How can a nanobody grip a surface where oily and polar groups lie side by side? The site on this target, a winged helix DNA-binding domain-containing protein from the Terrabacteria group, consists of strands and loops that mix leucine, valine and alanine with charged side chains and exposed backbone. A binder has to cover nonpolar surface while making up for the hydrogen bonds that polar groups lose when water is displaced.

Target sequence: MTDHGSDSALFTWKDFSRFVQVAPVARGWLVLWGHYREMGRVRELRGNRTYADLTGVRRRVADSVFELTRDQALVTEALVRFDHTPFPTLSRDPQPTSL

Starting nanobody: QVQLQESGGGLVQAGGSLRLSCAASGSISSSIIFGWYRQAPGKEREFVAGIIGSEYTDYADSVKGRFTISRDNAKNTVYLQMNSLKPEDTAVYYCAVARLTDEIFPYRRPEYVDYWGQGTQVTVSS

Modelled complex:
């Protein structure tokens, strides 16, 4: 099973029918999870949520893998992979005050 | 086949508001990802706003704080609420639907869009 999804994702856990992905967004991290449909050509999102930091992301990944699989061994596998992912430091540069 | 019908365009004074709608029909999955693009005369079509699921929204910098994308899943309809309109917002606005599986933000690149609406004209006069 390939461990890479889209060019936008920094972390993907997936199997034949299910996925959990993490991507950077302007205000932190977006986590998406759900199922593949139409022989993998379409994703059916079960949920998505944005987090400010990777602690929340890690918890969401664990919860999503468990909700999708009900298999704690797969949760453990996903978290081992998550913990070895080189996530960049997201910049939240202080914006110049315009007022 | 997916068919998209935009509505809500028109002429409006600067500072005014419009609400665009895009109704999707045909062979539609409930997992459709929607976006809005616009094209001014002589310019390339540019991304305006996108929505994933019910919660994640994304905007071009030029419209942040003024435009709001939303959807009504029961009607398979997406909306673009446009406030504080400027003459620079004058363009044909296009509804976009994407269904590609592995790109998280397929509405960001026009080559990933599967279906386009025919467009609705928005004209903002000073």

Every structure and binding outcome here comes from computation, not from experiment. Residues are numbered sequentially along each chain, without an antibody numbering scheme. Each design makes one or more swaps in the binder and is compared with the baseline, the best design up to that point.

## Positions 101 and 104

What happens with asparagine in place of Thr101 and glycine in place of Ile104, both in CDR3? The predicted effect is negative, so the baseline stays.

In the starting binder, the backbone of Thr101 hydrogen-bonds to target Arg43, and Ile104 rests against target Ala9, Gln21 and Leu32. The variant has no reliable placement on the target. Glycine removes a hydrophobic side chain and loosens the loop, a plausible cause, but the effects of the two swaps cannot be separated.

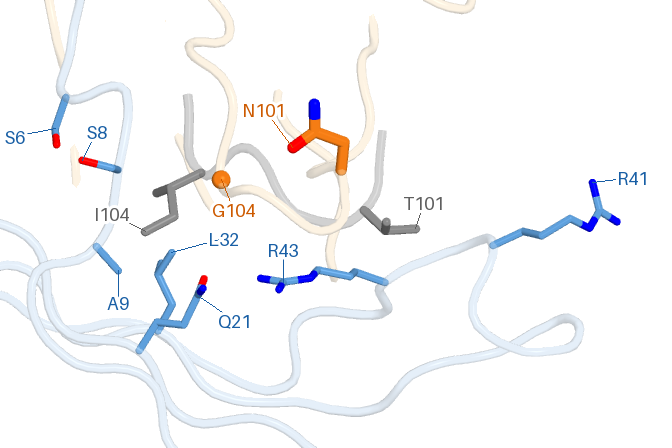
Asparagine in place of Thr101 and glycine in place of Ile104, with old side chains gray, new ones orange, and target residues including Ala9, Gln21, Leu32 and Arg43 blue. The close-ups each come from a single predicted structure, whose polar contacts are dashed; the text follows the consensus of the predictions, so the two can differ.

## A ring at 104

How does phenylalanine fare in place of Ile104? It is expected to hurt and is not kept.

Phenylalanine preserves the hydrophobic character that isoleucine offers target Ala9 and Leu32, yet no convincing complex emerges. This suggests that shape matters too: a broad, flat ring may not fit where a compact, branched chain does.

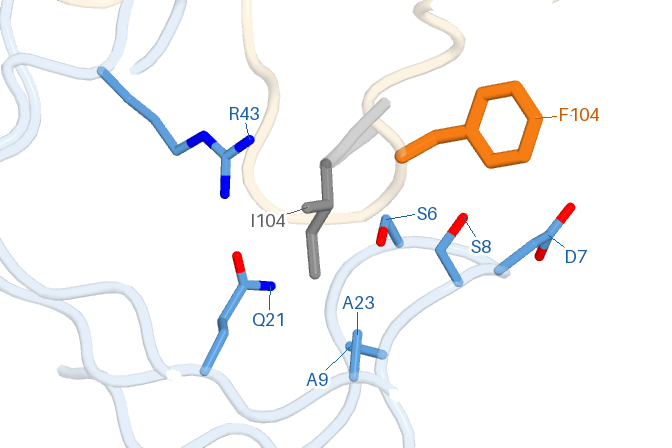
Phenylalanine in place of Ile104, laid onto the earlier pose near target Ala9, Gln21 and Ala23.

## A hydroxyl at 104

What about serine in place of Ile104? This design is less likely to bind, by the model, and isoleucine remains.

Its position on the target is too uncertain to give new contacts. Serine is probably too short and too polar to cover the surface that isoleucine occupies between target Ala9, Gln21 and Leu32.

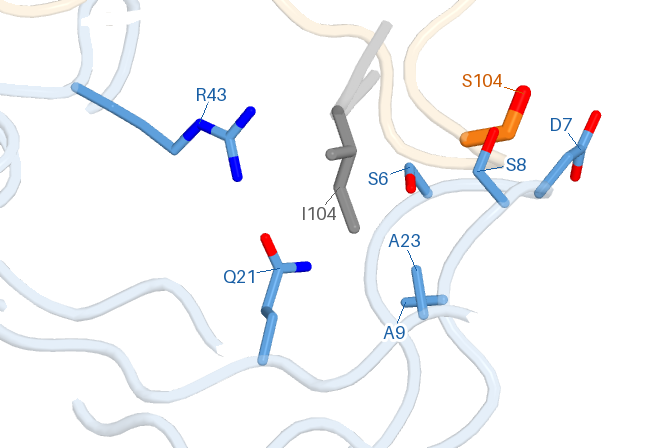
Serine in place of Ile104, overlaid on the earlier pose beside target Ser8, Ala9 and Gln21.

## A charge at 104

What does glutamate do in place of Ile104? The result is a predicted loss, and the swap is dropped.

Again the binder cannot be placed with confidence. Burying a carboxylate against target Ala9 and Leu32 would carry a high cost in lost hydration. Taken together, the swaps at 104 suggest a need for both nonpolar chemistry and roughly isoleucine's shape.

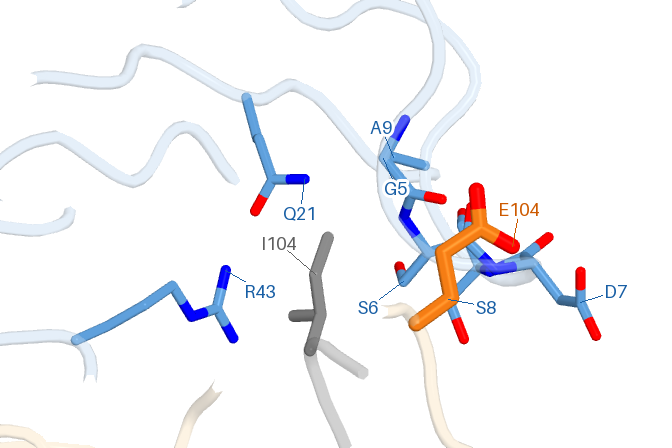
Glutamate in place of Ile104, superimposed on the earlier pose near target Asp7, Ala9 and Gln21.

## Two serines in CDR2

What follows from serine in place of both Gly53 and Tyr56? The pair is expected to hurt, so neither swap carries forward.

In the baseline, Gly53 only grazes target Leu45, while Tyr56 lies against target Val25 and Leu30. The variant yields no dependable bound structure. Stripping the aromatic ring from that hydrophobic patch is a reasonable explanation, although the swap at 53 may contribute.

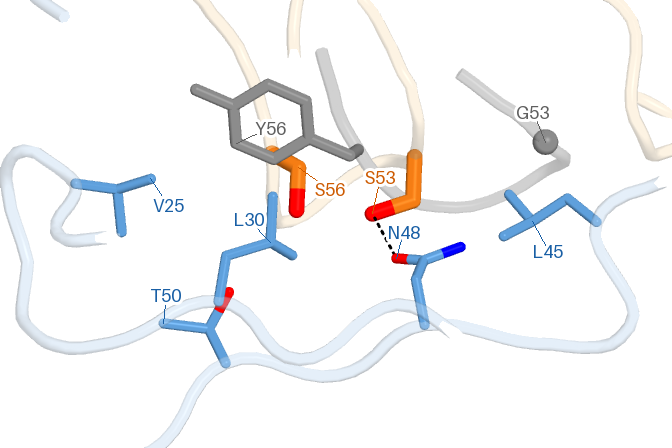
Serine in place of Gly53 and Tyr56, with target Val25, Leu30, Leu45 and Asn48.

## An amide at 53

Does glutamine in place of Gly53 change anything? The predicted effect is about neutral, and the baseline keeps glycine.

Glutamine reaches target Leu45, packing against it and hydrogen-bonding to its backbone, and also bonds to target Asn48. Binder Ser31 gains contact with Leu45, while binder Glu103 loses its hydrogen bond to target Ser8. The added contacts may only repay that loss and the cost of immobilizing a flexible polar chain.

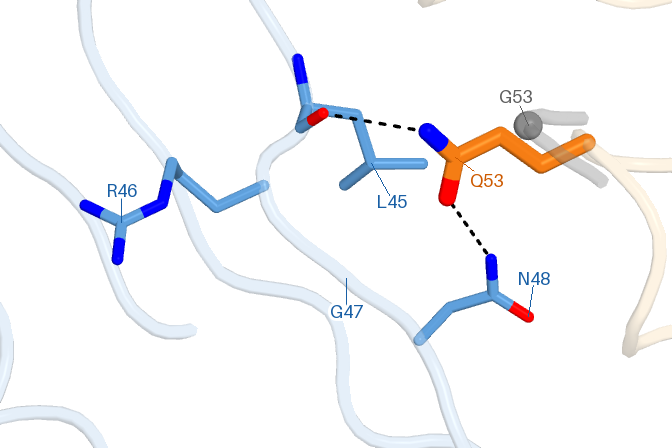
Glutamine in place of Gly53, beside target Leu45, Arg46, Gly47 and Asn48.

## Positions 100 and 105

How does CDR3 respond to aspartate in place of Leu100 and tryptophan in place of Phe105? Together they give a predicted loss and are discarded.

Leu100 makes only glancing contact with target Arg41, whereas Phe105 sits among target Ser8, Ala23, Val25 and Leu30. No trustworthy pose is found after the swaps. The larger tryptophan ring may crowd this patch, but the new charge at 100 could also be responsible.

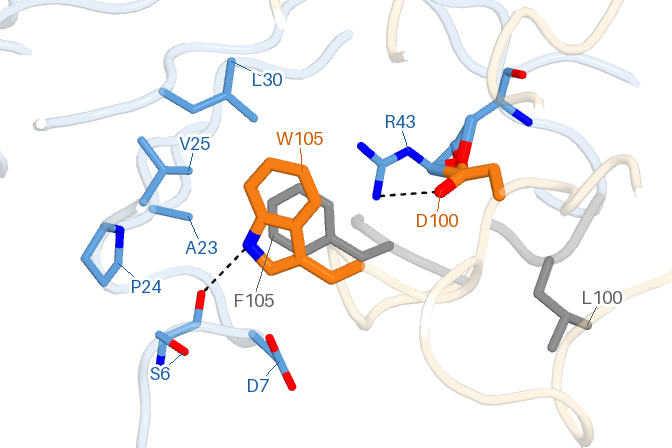
Aspartate in place of Leu100 and tryptophan in place of Phe105, with target Ala23, Val25, Leu30 and Arg43.

## Positions 56 and 99

What comes of methionine in place of Tyr56 and asparagine in place of Arg99? By the model, binding becomes less likely, and the baseline stands.

Tyr56 in CDR2 covers target Val25 and Leu30, while Arg99 in CDR3 merely brushes target Arg41 and Val42. The variant's placement is unresolved. Flexible methionine may be a poor substitute for a rigid ring, or Arg99 may support the loop's shape; this design cannot distinguish the two.

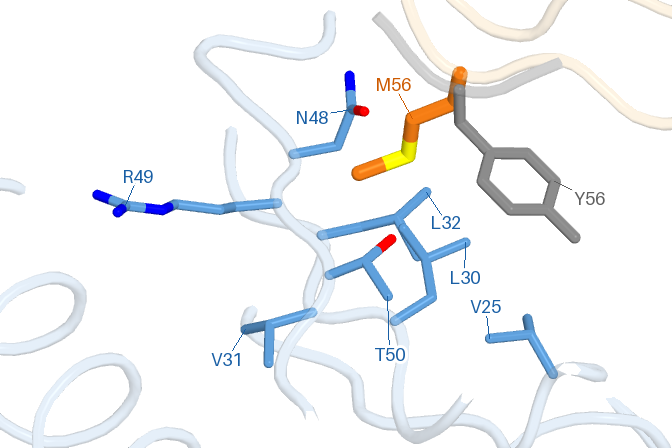
Methionine in place of Tyr56, laid onto the earlier pose near target Val25, Leu30 and Asn48.

## A hydroxyl at 100

What happens with serine in place of Leu100? The predicted effect is positive, and this design becomes the baseline.

Where leucine hardly reaches target Arg41, serine hydrogen-bonds to target Arg43 and lies against target Leu45. A small hydroxyl side chain seems well suited to approaching the arginine. The gain comes despite two lost hydrogen bonds, from binder Ser31 to the Arg43 backbone and from binder Glu103 to target Ser8.

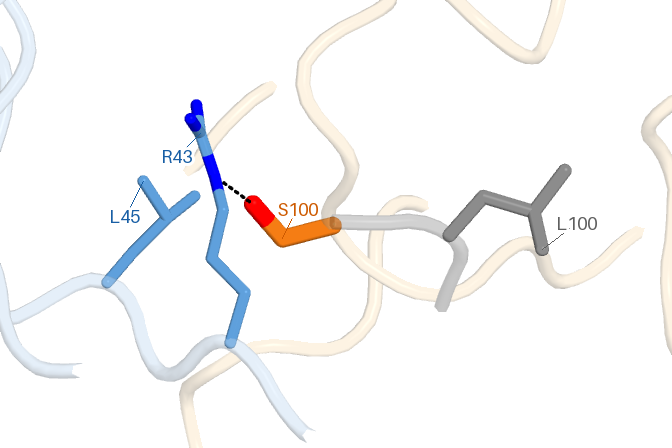
Serine in place of Leu100 near target Arg43 and Leu45, with the old binder laid onto the new pose.

## A ring at 102

How does tyrosine fare in place of Asp102 in CDR3? It is expected to hurt, so aspartate stays.

Asp102, which contacts target Ser6 in the starting design, forms salt bridges with target Lys14 and Arg43 in the current baseline, along with a hydrogen bond to target Tyr36. The tyrosine variant has no clear docking position. A bulky neutral ring presumably cannot stand in for a carboxylate between two positive charges.

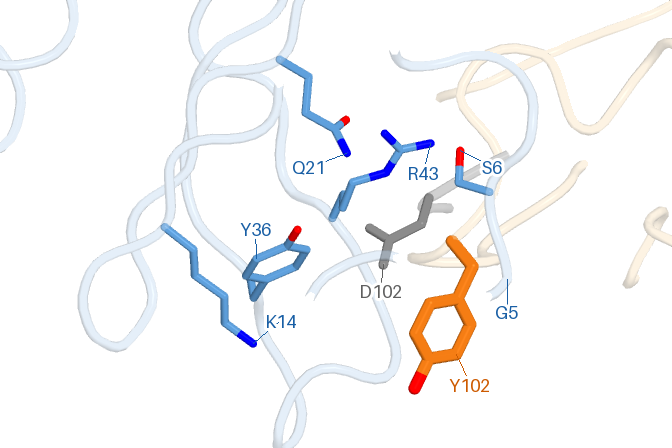
Tyrosine in place of Asp102, with target Lys14, Gln21, Tyr36 and Arg43.

## Positions 31 and 106

What is the effect of glutamate in place of Ser31 and lysine in place of Pro106? It is a large predicted gain, and both swaps join Ser100 in the baseline.

In CDR1, Ser31 touches target Glu44 and hydrogen-bonds to the backbone of target Leu45. The longer glutamate runs along target Leu45, Arg46 and Gly47 and hydrogen-bonds to Asn48. That asparagine also gains contact with binder Glu55 and a hydrogen bond to the backbone of binder Tyr56. Binder Ser100 now packs against target Arg43, while binder Ile104 loses a contact with target Ser8.

Neither proline nor lysine at 106 in CDR3 touches the target steadily. The contacts therefore point to glutamate's reach, but removing proline could reshape the loop, so the credit belongs to the pair.

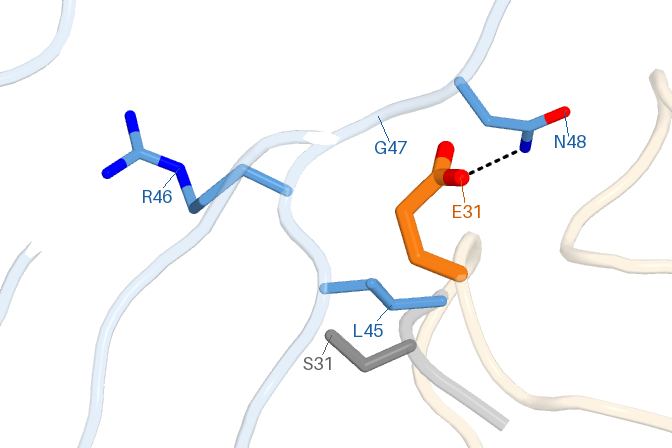
Glutamate in place of Ser31 beside target Leu45, Arg46, Gly47 and Asn48, with the old binder laid onto the new pose.

## Neighbours at 100 and 101

What about threonine in place of Ser100 and asparagine in place of Thr101? The predicted effect is strongly negative, and neither is kept.

Thr100 retains serine's hydrogen bond and packing with target Arg43 but loses touch with target Leu45. Asn101 preserves the backbone hydrogen bond to Arg43, and binder Phe105 gains contact with target Asp7. These modest differences do not explain so large a loss.

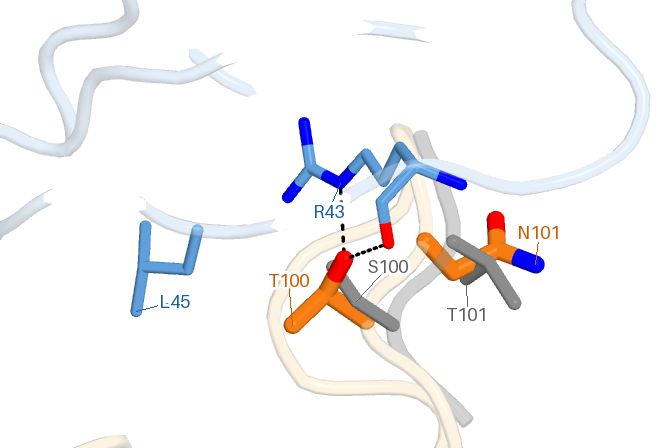
Threonine in place of Ser100 and asparagine in place of Thr101, with target Arg43 and Leu45.

## A shorter acid at 103

Does aspartate in place of Glu103 make a difference? It is expected to help, and it enters the baseline.

At this CDR3 position, glutamate lies against target Asp7, whereas aspartate hydrogen-bonds to target Ser8. Shortening the chain by one methylene plausibly trades a like-charged neighbour for a hydroxyl partner. Binder Ser100 loses its contact with target Leu45, which suggests that this contact is dispensable.

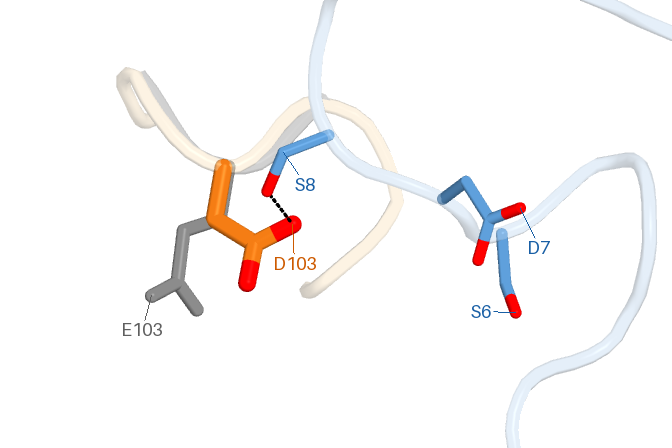
Aspartate in place of Glu103, beside target Ser6, Asp7 and Ser8.

## Positions 100 and 103

What follows from tryptophan in place of Ser100 and methionine in place of Asp103? This design is far less likely to bind, by the model, and is set aside.

The swaps remove the side chains that hydrogen-bond to target Arg43 and Ser8, and no credible complex is predicted. Both lost polar contacts and added bulk are possible causes, and neither swap can be blamed alone.

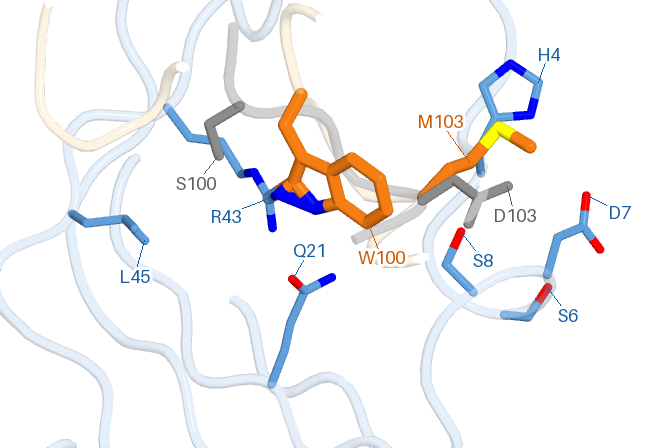
Tryptophan in place of Ser100 and methionine in place of Asp103, with target Asp7, Ser8, Arg43 and Leu45.

## The ring at 59

What does phenylalanine do in place of Tyr59 in CDR2? The prediction is essentially unchanged, and the baseline retains tyrosine.

Tyr59 just skims target Asp3, and phenylalanine makes no consistent target contact. The hydroxyl appears to matter little at this edge of the interface.

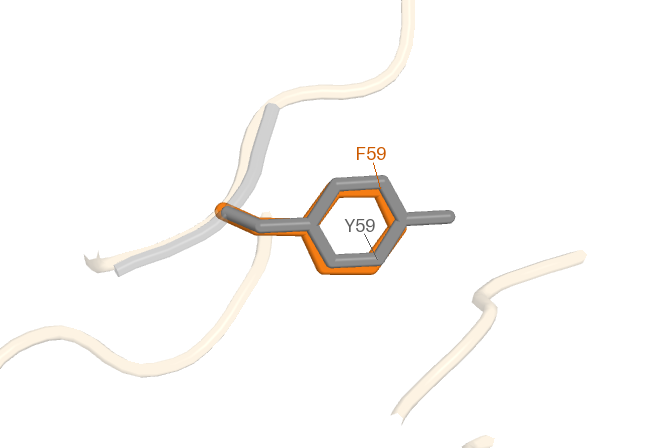
Phenylalanine in place of Tyr59, with no target residue close enough to be drawn.

## The ring at 56

How does tryptophan fare in place of Tyr56? It brings a large predicted loss, so tyrosine stays.

Tyr56 packs against target Val25 and Leu30 while its backbone hydrogen-bonds to target Asn48. With tryptophan, the bound arrangement becomes uncertain. The larger ring may be unable to fit without shifting CDR2. Along with the paired serine and methionine designs, this suggests a preference for tyrosine's size and shape.

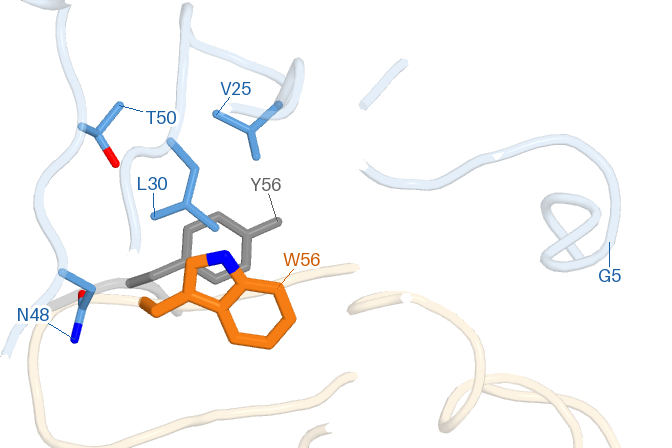
Tryptophan in place of Tyr56, with target Val25, Leu30, Asn48 and Thr50.

## What this target wants

The best design overall has glutamate in place of Ser31, serine in place of Leu100, aspartate in place of Glu103 and lysine in place of Pro106. By the model, it is far more likely to bind than the starting nanobody.

Final sequence: QVQLQESGGGLVQAGGSLRLSCAASGSISSEIIFGWYRQAPGKEREFVAGIIGSEYTDYADSVKGRFTISRDNAKNTVYLQMNSLKPEDTAVYYCAVARSTDDIFKYRRPEYVDYWGQGTQVTVSS

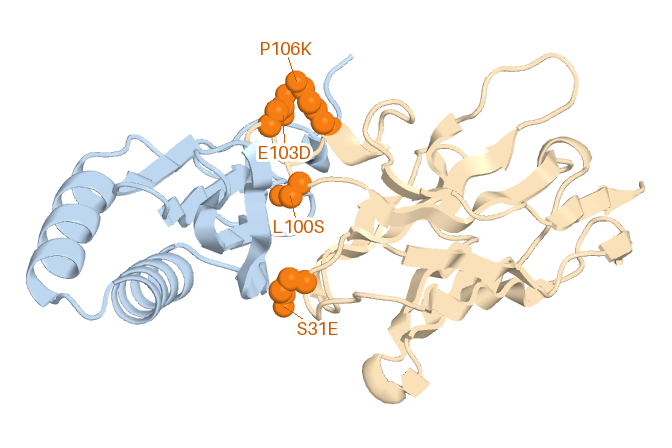
The whole final complex, with the target pale blue, the binder pale orange and the side chains that differ from the start as orange spheres.

The predictions favor closely fitted hydrophobic contacts: branched Ile104 against target Ala9, Gln21 and Leu32, and the single rings of Phe105 and Tyr56 against target Val25 and Leu30.

Around these, they favor short polar side chains in CDR3. Ser100 and the backbone of Thr101 engage target Arg43, Asp102 pairs with target Lys14 and Arg43, and Asp103 bonds to target Ser8. In CDR1, the longer Glu31, tested only together with Lys106, reaches target Asn48, which also bonds to the backbones of binder Ile52 and Tyr56. Binder Arg108 forms a salt bridge with target Asp3, although framework Asp61 places a like charge nearby; neither binder position is tested.

The predictions argue against an aromatic, small polar or acidic residue at 104, tyrosine at 102 and tryptophan at 56. Less certainly, because the evidence comes from paired swaps, they discourage extra bulk at 100, 103 and 105, and asparagine at 101. Matching each side chain's size and polarity to its partner appears to count for more than adding contacts.